# Fitting a nanobody to adenosylcobinamide kinase

This site on adenosylcobinamide kinase from Bacillaceae poses a mixed chemical problem. Aromatic and aliphatic side chains lie among acidic and basic ones, with loop backbone available for hydrogen bonding. A binder has to cover the nonpolar surface without stranding the charges beside it.

The target sequence is: MQLVIGGAFSGKRNVVKNRHPGKLAWISAYDGRAVTEWKSCWDENATLVLEGWEKWLEDAIIQENDDEAVRKTLRNHFHYLMKEEQMRGEEVVLVMLEMGRGIVPMDSHYRRVRDLSGWVAQDAASLAREVHYVWHGVSERMK

The starting nanobody, 113 residues long, is: QVQLQESGGGLVQAGGSLRLSCAASGNSSSIYLMGWYRQAPGKEREFVAAIDKFGSTNYADSVKGRFTISRDNAKNTVYLQMNSLKPEDTAVYYCASAEGLYWGQGTQVTVSS

Here is the predicted structure of the unmutated complex.
Amino acid sequence: MQLVIGGAFSGKRNVVKNRHPGKLAWISAYDGRAVTEWKSCWDENATLVLEGWEKWLEDAIIQENDDEAVRKTLRNHFHYLMKEEQMRGEEVVLVMLEMGRGIVPMDSHYRRVRDLSGWVAQDAASLAREVHYVWHGVSERMK
Amino acid sequence: QVQLQESGGGLVQAGGSLRLSCAASGNSSSIYLMGWYRQAPGKEREFVAAIDKFGSTNYADSVKGRFTISRDNAKNTVYLQMNSLKPEDTAVYYCASAEGLYWGQGTQVTVSS
Repeated sequence: MQLVIGGAFSGKRNVVKNRHPGKLAWISAYDGRAVTEWKSCWDENATLVLEGWEKWLEDAIIQENDDEAVRKTLRNHFHYLMKEEQMRGEEVVLVMLEMGRGIVPMDSHYRRVRDLSGWVAQDAASLAREVHYVWHGVSERMK
Repeated sequence: QVQLQESGGGLVQAGGSLRLSCAASGNSSSIYLMGWYRQAPGKEREFVAAIDKFGSTNYADSVKGRFTISRDNAKNTVYLQMNSLKPEDTAVYYCASAEGLYWGQGTQVTVSS
């Protein structure tokens, strides 16, 4: 499992495409897709790309007031994806927005999303085989 | 399933100001991340500025301190306030959403010396 993380419009999509030139099954929260759609949309011989985890996380916190429960649910998704990756012999790429740079937001909802996004990104980074940080259209391997 | 419409381009003298607008229609997920790119004649499209749903911003070094990106979530509209314009800011300016999944048609900005 690989993690690609960086700021908004940092070039994360191009980094994924350049690193994975084969067939891609691309599921984006920004296109209104649910994270669970990978179960029906992951074609054989395709790398699965899951983009927009901060949006899926925001959807989850609307349904759950306990931040640790939300974090655990997302970590369980990562473990399930790792198992599916091994069973299929294909790769999973997580694409995450880097949040949490700069001043802490005044809005409590935004603060929840920002803080949880940081924790979920740390969990993904600890589980991922490779972590790529993307800025200004360039990537650096962090793990 | 997302439509992006830029407006506010035009001709301006160096040192002047313009304000670009990008009206978005479509699902709320597609406007989570909004940004501006520009393309001068004979050059590659380059990043200008981005803003997320929560108002966090990112800028290209060449425009920092001169350009300001903002958004009005009630109107699904993103703005680019461009101050202290230079001839090298002359380009077609494109609105983009969802990390470049959706693009507008572009609006011309021309800065005369």

Residues are numbered sequentially along each chain, not by an antibody scheme. All structures and binding effects here are predictions, and none has been measured. Each candidate is made from, and compared with, the template, meaning the best design so far.

## The loops facing Tyr30 and Phe9

What happens when Y32E is combined with G100V? The binder's Tyr32, in CDR1, rests against the target's Tyr30, Glu54 and Lys55 and hydrogen-bonds to Glu58. Gly100 in CDR3 only grazes the target's Phe9.

Computed binding goes down sharply, and the candidate cannot be placed reliably on the target. A glutamate at 32 probably gives up ring packing while bringing negative charge toward two target acids. Valine may also strain CDR3, so neither mutation can be blamed alone.

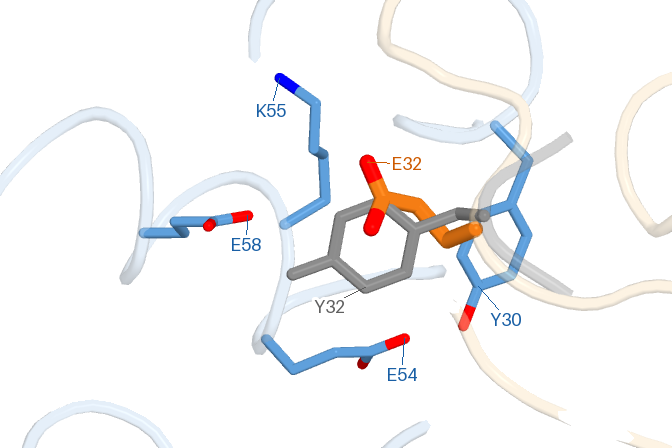
Y32E, laid onto the earlier design's pose, with target Tyr30, Glu54, Lys55 and Glu58; in all close-ups the old side chain is gray, the new one orange and the target's residues blue. Each close-up shows one of several predicted models, with close polar atoms joined by dashes; the description keeps to bonds found in a majority of the models.

How does the pair L33K and E99Y fare? The binder's Leu33, in CDR1, lies against target Ala8, Phe9 and Tyr30. Its Glu99, in CDR3, forms a salt bridge with target Lys12, hydrogen-bonds to the Phe9 backbone and touches Arg13 and Tyr30.

Predicted affinity decreases greatly, with no dependable binding geometry. Either change could be responsible: lysine puts a charge into a nonpolar contact, and tyrosine removes the charge that paired with Lys12.

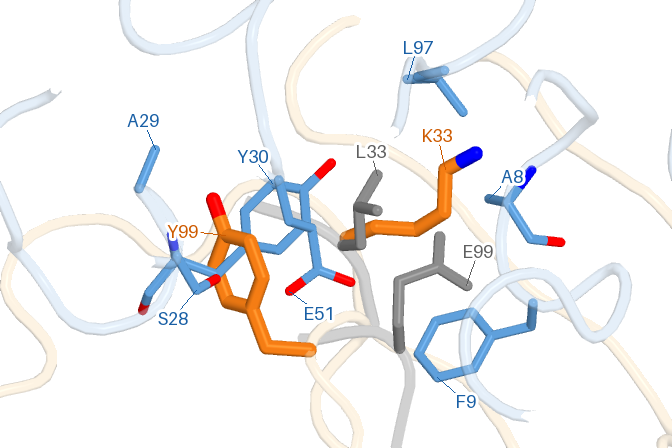
E99Y and L33K, laid onto the earlier design's pose, with target residues including Ala8, Phe9, Tyr30, Glu51 and Leu97.

What follows from S29M with F54H? Ser29 in the binder's CDR1 touches target Tyr30, while Phe54 in CDR2 nestles among target Glu58, Met99, Tyr110 and Val113.

This candidate scores far below the template in predicted binding, and its placement is uncertain. Histidine keeps a ring but is smaller and more polar than phenylalanine, which may suit this largely hydrophobic patch poorly. The methionine's share in the loss is unknown.

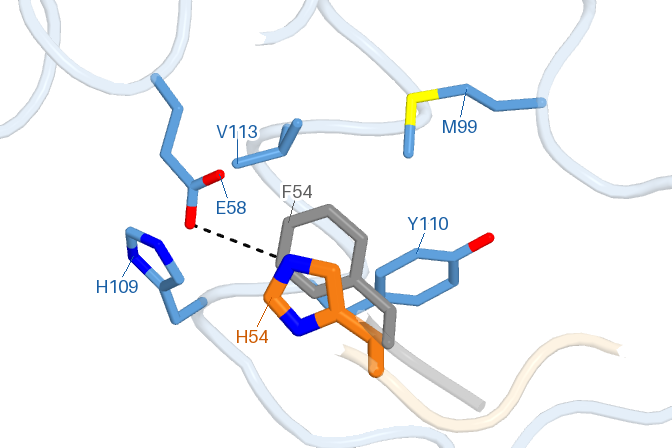
F54H with target Glu58, Met99, His109, Tyr110 and Val113.

What does Y32W do by itself? It enlarges the binder ring that meets target Tyr30, Glu54 and Lys55 and hydrogen-bonds to Glu58.

Computed binding goes up, and this candidate becomes the template. Trp32 keeps those contacts and also reaches target Leu97 and Met99. The indole probably helps by covering more nonpolar surface while still offering a hydrogen-bond donor to Glu58. Elsewhere, the binder's Phe54 picks up target His109, while its Ala50 loses Ala8.

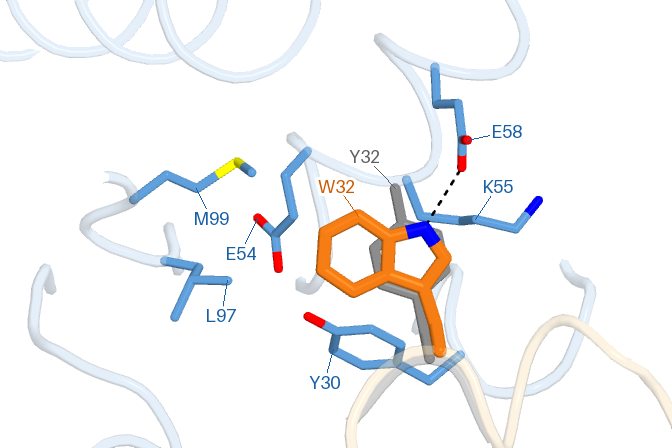
Y32W with target Tyr30, Glu54, Lys55, Glu58, Leu97 and Met99.

## Around Lys12 and Arg13

What is the effect of A50V plus E99R? The binder's Ala50, in CDR2, touches target Phe9. Glu99 still engages target Lys12 and the Phe9 backbone, and here it lies against Ala8 and Arg13.

Predicted affinity decreases steeply, and no trustworthy complex emerges. Arginine reverses the charge facing Lys12 and Arg13, so repulsion is a likely cause, although valine could also crowd Phe9.

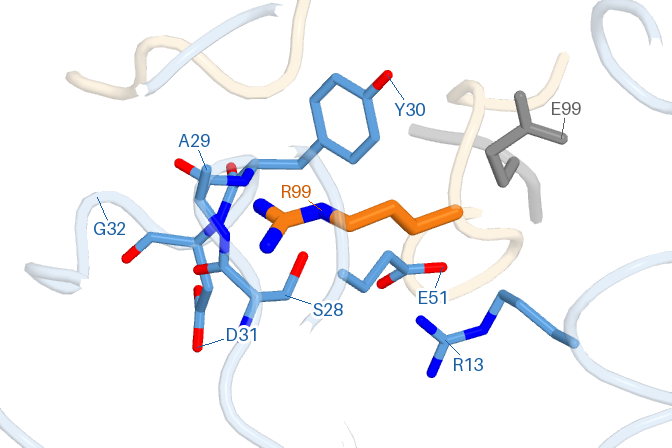
E99R, laid onto the earlier design's pose, with target residues including Arg13, Tyr30, Asp31 and Glu51.

How does the template respond to E99D with L101A? Both shorten CDR3 side chains: Glu99, the partner of target Lys12, and Leu101, which in this template rests on target Tyr30 and Asp31.

Computed binding goes up, and both mutations are carried forward. Asp99 retains the Lys12 salt bridge and the hydrogen bond to the Phe9 backbone. It also touches Tyr30, though it sits near the like-charged target Glu51. Ala101 meets Arg13, the binder's Ser56 gains target Tyr110, and Trp32 loses target Met99. Shorter side chains may let the loop settle more comfortably, but the gain belongs to the pair.

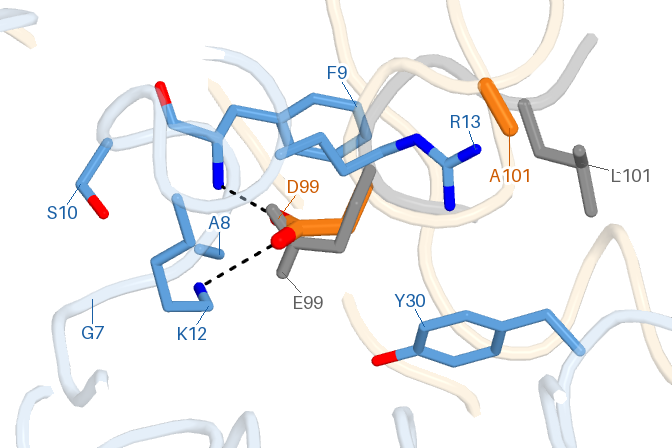
E99D and L101A with target residues including Phe9, Lys12, Arg13 and Tyr30.

## The rim and the framework side

What comes of adding two arginines, I31R and T57R? The binder's Ile31, in CDR1, has no consistent contact with the target. Thr57 in CDR2 just brushes the target loop of Arg101, Gly102 and Ile103.

Predicted affinity increases, and the template takes on both mutations. Arg57 makes a backbone-to-backbone hydrogen bond with target Ile103, and the neighbouring Asn58 bonds to the backbone of target Gly102. Trp32 regains target Met99, while the binder's Ser30 loses its bond to Tyr30 in this model. Arg31 still has no lasting partner. Because the new hydrogen bonds involve the target's main chain and no arginine side chain, the benefit may come from how CDR2 sits, but neither mutation is tested separately.

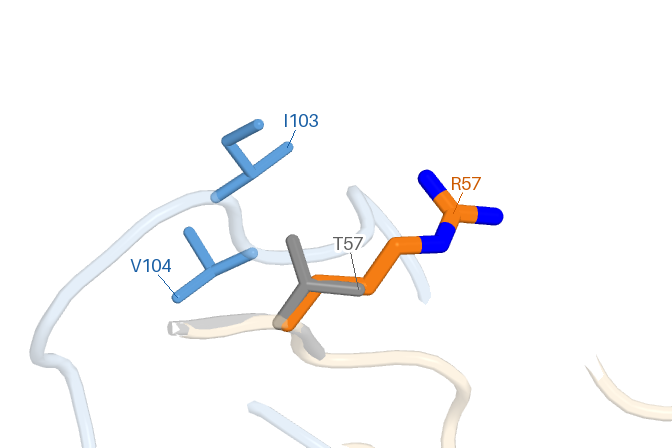
T57R with target Ile103 and Val104.

What does M34Y change? Met34, in the binder's CDR1, makes only glancing contact with target Phe9.

Computed binding goes down. Tyr34 is no more engaged with Phe9, and other contacts shift: Leu33 trades target Leu97 for Tyr30, Phe54 loses Glu58, and Ser56 loses Tyr110. Position 34 usually points into a nanobody's core, so a bulky ring there may displace the loops it supports.

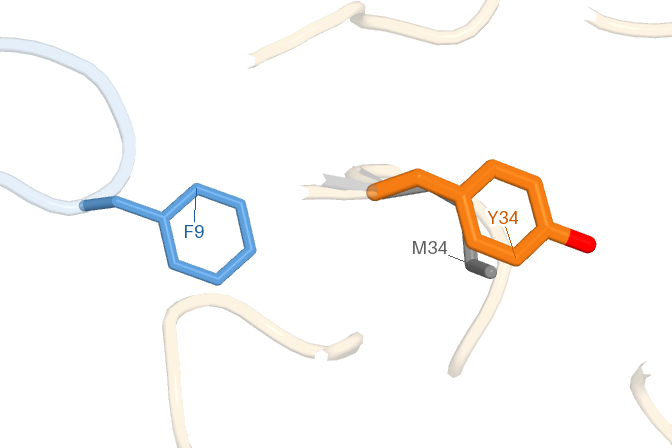
M34Y with target Phe9.

## Charge and size across the central contacts

What happens when D99N swaps an acid for its amide? The binder's Asp99 pairs with target Lys12, hydrogen-bonds to the Phe9 backbone and touches Tyr30, with Glu51 close by.

The candidate scores below the template in predicted binding. Asn99 keeps the backbone bond and the Tyr30 contact, but the salt bridge disappears along with the clash of like charges. Since the shape hardly changes, the attraction to Lys12 appears to outweigh any repulsion from Glu51. That reading also fits the losses in the candidates carrying tyrosine or arginine here.

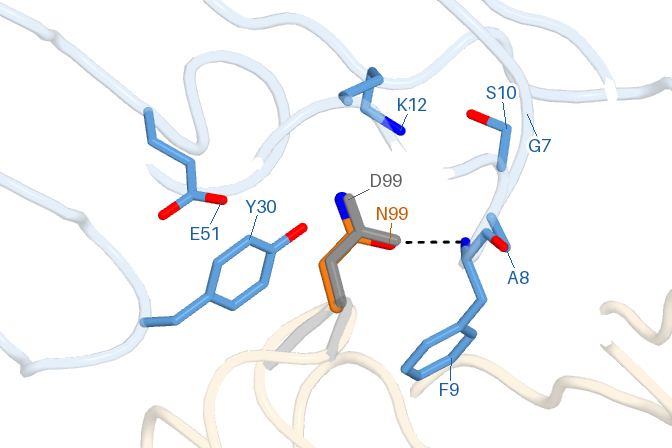
D99N with target residues including Phe9, Lys12, Tyr30 and Glu51.

How does F54S alone compare with the template? The binder's Phe54 is now surrounded by target Glu58, Met99, His109, Tyr110 and Val113.

Computed binding goes down dramatically, and the nanobody has no well-defined position on the target. This loss can be assigned to position 54. Serine is probably too small and polar to cover the patch, which suggests that the phenyl ring is an anchor.

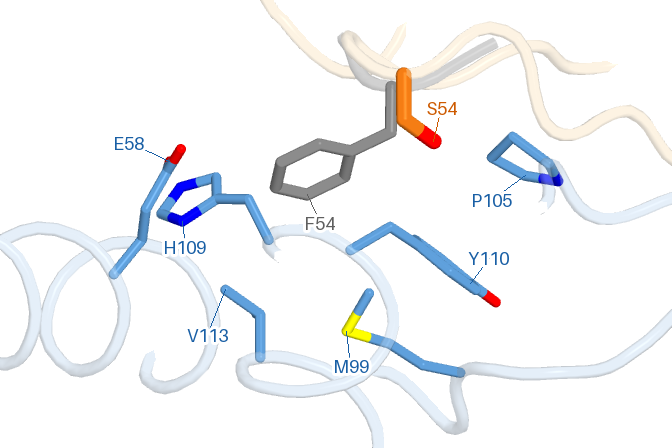
F54S, laid onto the earlier design's pose, with target residues including Met99, His109, Tyr110 and Val113.

What results from L33I together with G100S? The binder's Leu33 now contacts target Ala8, Phe9 and Leu97, and Gly100 skims Phe9 and Arg13.

Predicted affinity decreases. Ile33 keeps Phe9 and Leu97 but exchanges Ala8 for Tyr30, and Ser100 remains marginal. Farther away, CDR2 loses its hydrogen bonds to target Gly102 and Ile103, and Phe54 loses Glu58. Isoleucine's branching near the backbone, or the loss of glycine's flexibility, may tilt the binder.

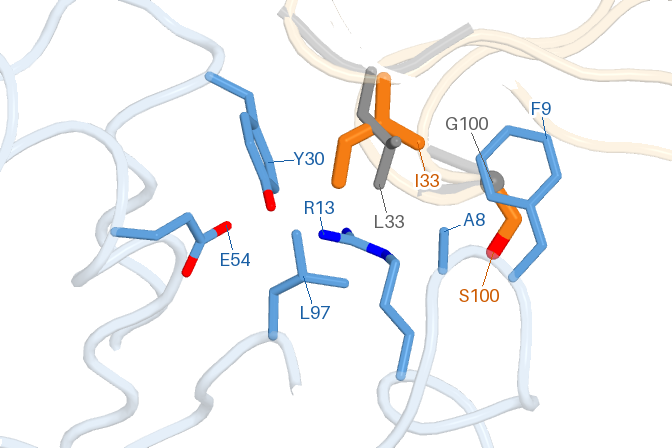
L33I and G100S with target residues including Ala8, Phe9, Arg13, Tyr30 and Leu97.

What does Y102R do opposite an acid? Tyr102, in the binder's CDR3, hydrogen-bonds to target Asp31.

Computed binding goes down, even though Arg102 forms a salt bridge with Asp31. The contacts do not explain this result. An exposed ion pair may simply gain little over hydration while the flexible arginine loses freedom of motion.

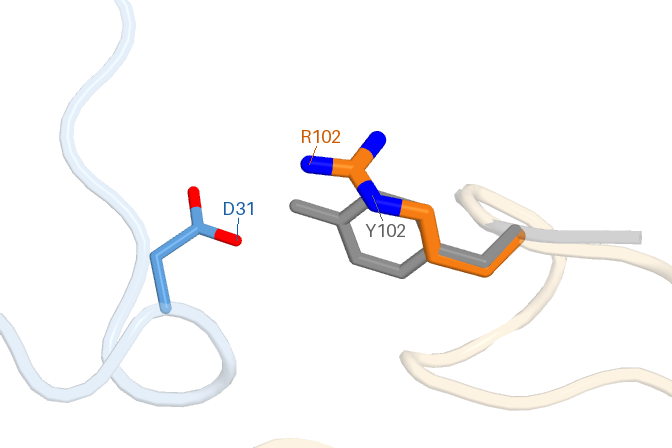
Y102R with target Asp31.

## The Phe9 and Tyr110 patches

Where does G35R with F54N leave the design? The binder's Gly35, at the end of CDR1, lies at the edge of contact with target Phe9. Phe54 covers target Met99, Tyr110 and their neighbours.

In predicted binding it scores far below the template, and its docking is unreliable. Asparagine, like serine, probably leaves the hydrophobic patch poorly covered. Arginine may also be too large for the space beside Phe9.

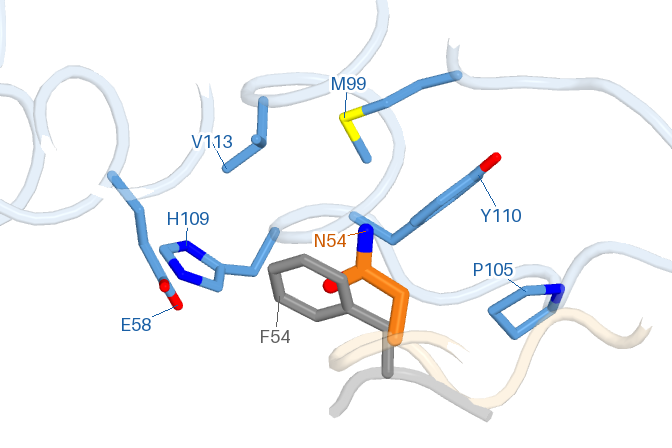
F54N, laid onto the earlier design's pose, with target residues including Met99, His109, Tyr110 and Val113.

What if two nonpolar residues trade places, as in L33F with F54L? The binder's Leu33 sits against target Ala8, Phe9 and Leu97, and Phe54 against Glu58, Met99, His109, Tyr110 and Val113.

Predicted affinity decreases. Phe33 keeps leucine's partners and adds Tyr30, but Leu54 holds only Tyr110 from the old set, along with a new contact to target Arg114. Trp32 shifts off Tyr30 and onto Val113. Leucine may be hydrophobic enough to preserve the binding mode yet too small to replace the ring, though Phe33 could also be pushing Trp32 aside.

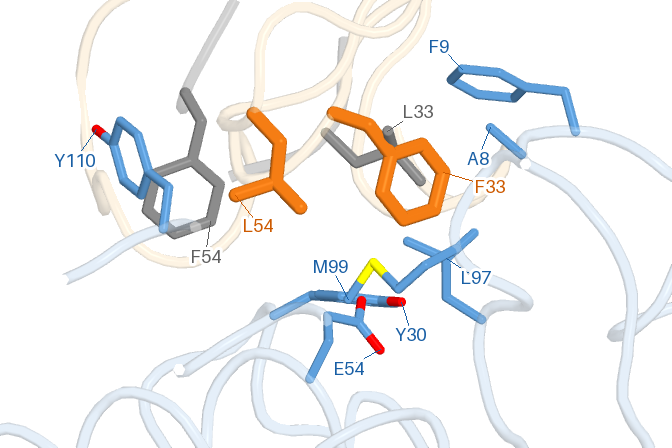
F54L and L33F with target residues including Ala8, Phe9, Tyr30, Leu97, Met99 and Tyr110.

How does G35L fare alongside F54N? Again the mutations replace the binder's Gly35, which scarcely reaches target Phe9, and Phe54, which lies on the patch around target Tyr110.

Computed binding goes down by a wide margin, leaving no credible pose. Both candidates with Asn54 fall heavily, whether position 35 is charged or nonpolar. Losing the ring could account for both results, so they say little about position 35 itself.

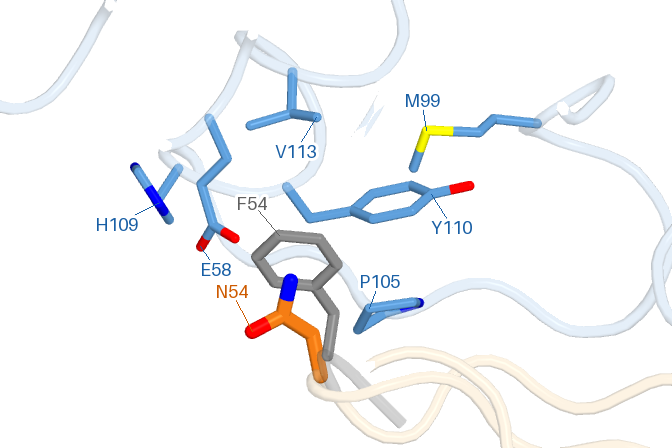
F54N, laid onto the earlier design's pose, with target Glu58, Met99, Pro105, His109, Tyr110 and Val113.

## What this target wants from a binder

The best design carries I31R, Y32W, T57R, E99D and L101A. It scores far above the starting nanobody in predicted binding, and its interface is modelled with confidence.

Its sequence is: QVQLQESGGGLVQAGGSLRLSCAASGNSSSRWLMGWYRQAPGKEREFVAAIDKFGSRNYADSVKGRFTISRDNAKNTVYLQMNSLKPEDTAVYYCASADGAYWGQGTQVTVSS

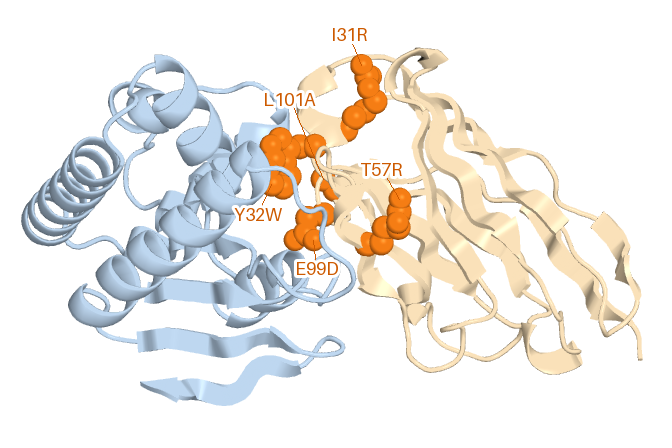
The whole final complex, with the target pale blue, the binder pale orange and the side chains that differ from the start shown as orange spheres.

The predictions favor two aromatic anchors on the binder. Tryptophan at 32 spans target Tyr30, Leu97 and Met99 while hydrogen-bonding to Glu58, and phenylalanine at 54 covers Met99, His109, Tyr110 and Val113. They also favor a negative charge at 99 to meet target Lys12, with aspartate and a small Ala101 as the preferred combination.

Around these positions, the binder's Leu33, Tyr37, Phe47 and Ala50 enclose target Phe9, and its Lys53 pairs with Glu58. Arg57 and Asn58 hydrogen-bond to the backbone of target Ile103 and Gly102, and Tyr102 bonds to Asp31.

The predictions argue against small or polar residues at 54, a neutral or positive residue at 99, tyrosine at 34 and arginine at 102. An acid at 32 and replacements for Leu33 or Gly100 are also suspect, although they appear only in paired mutations.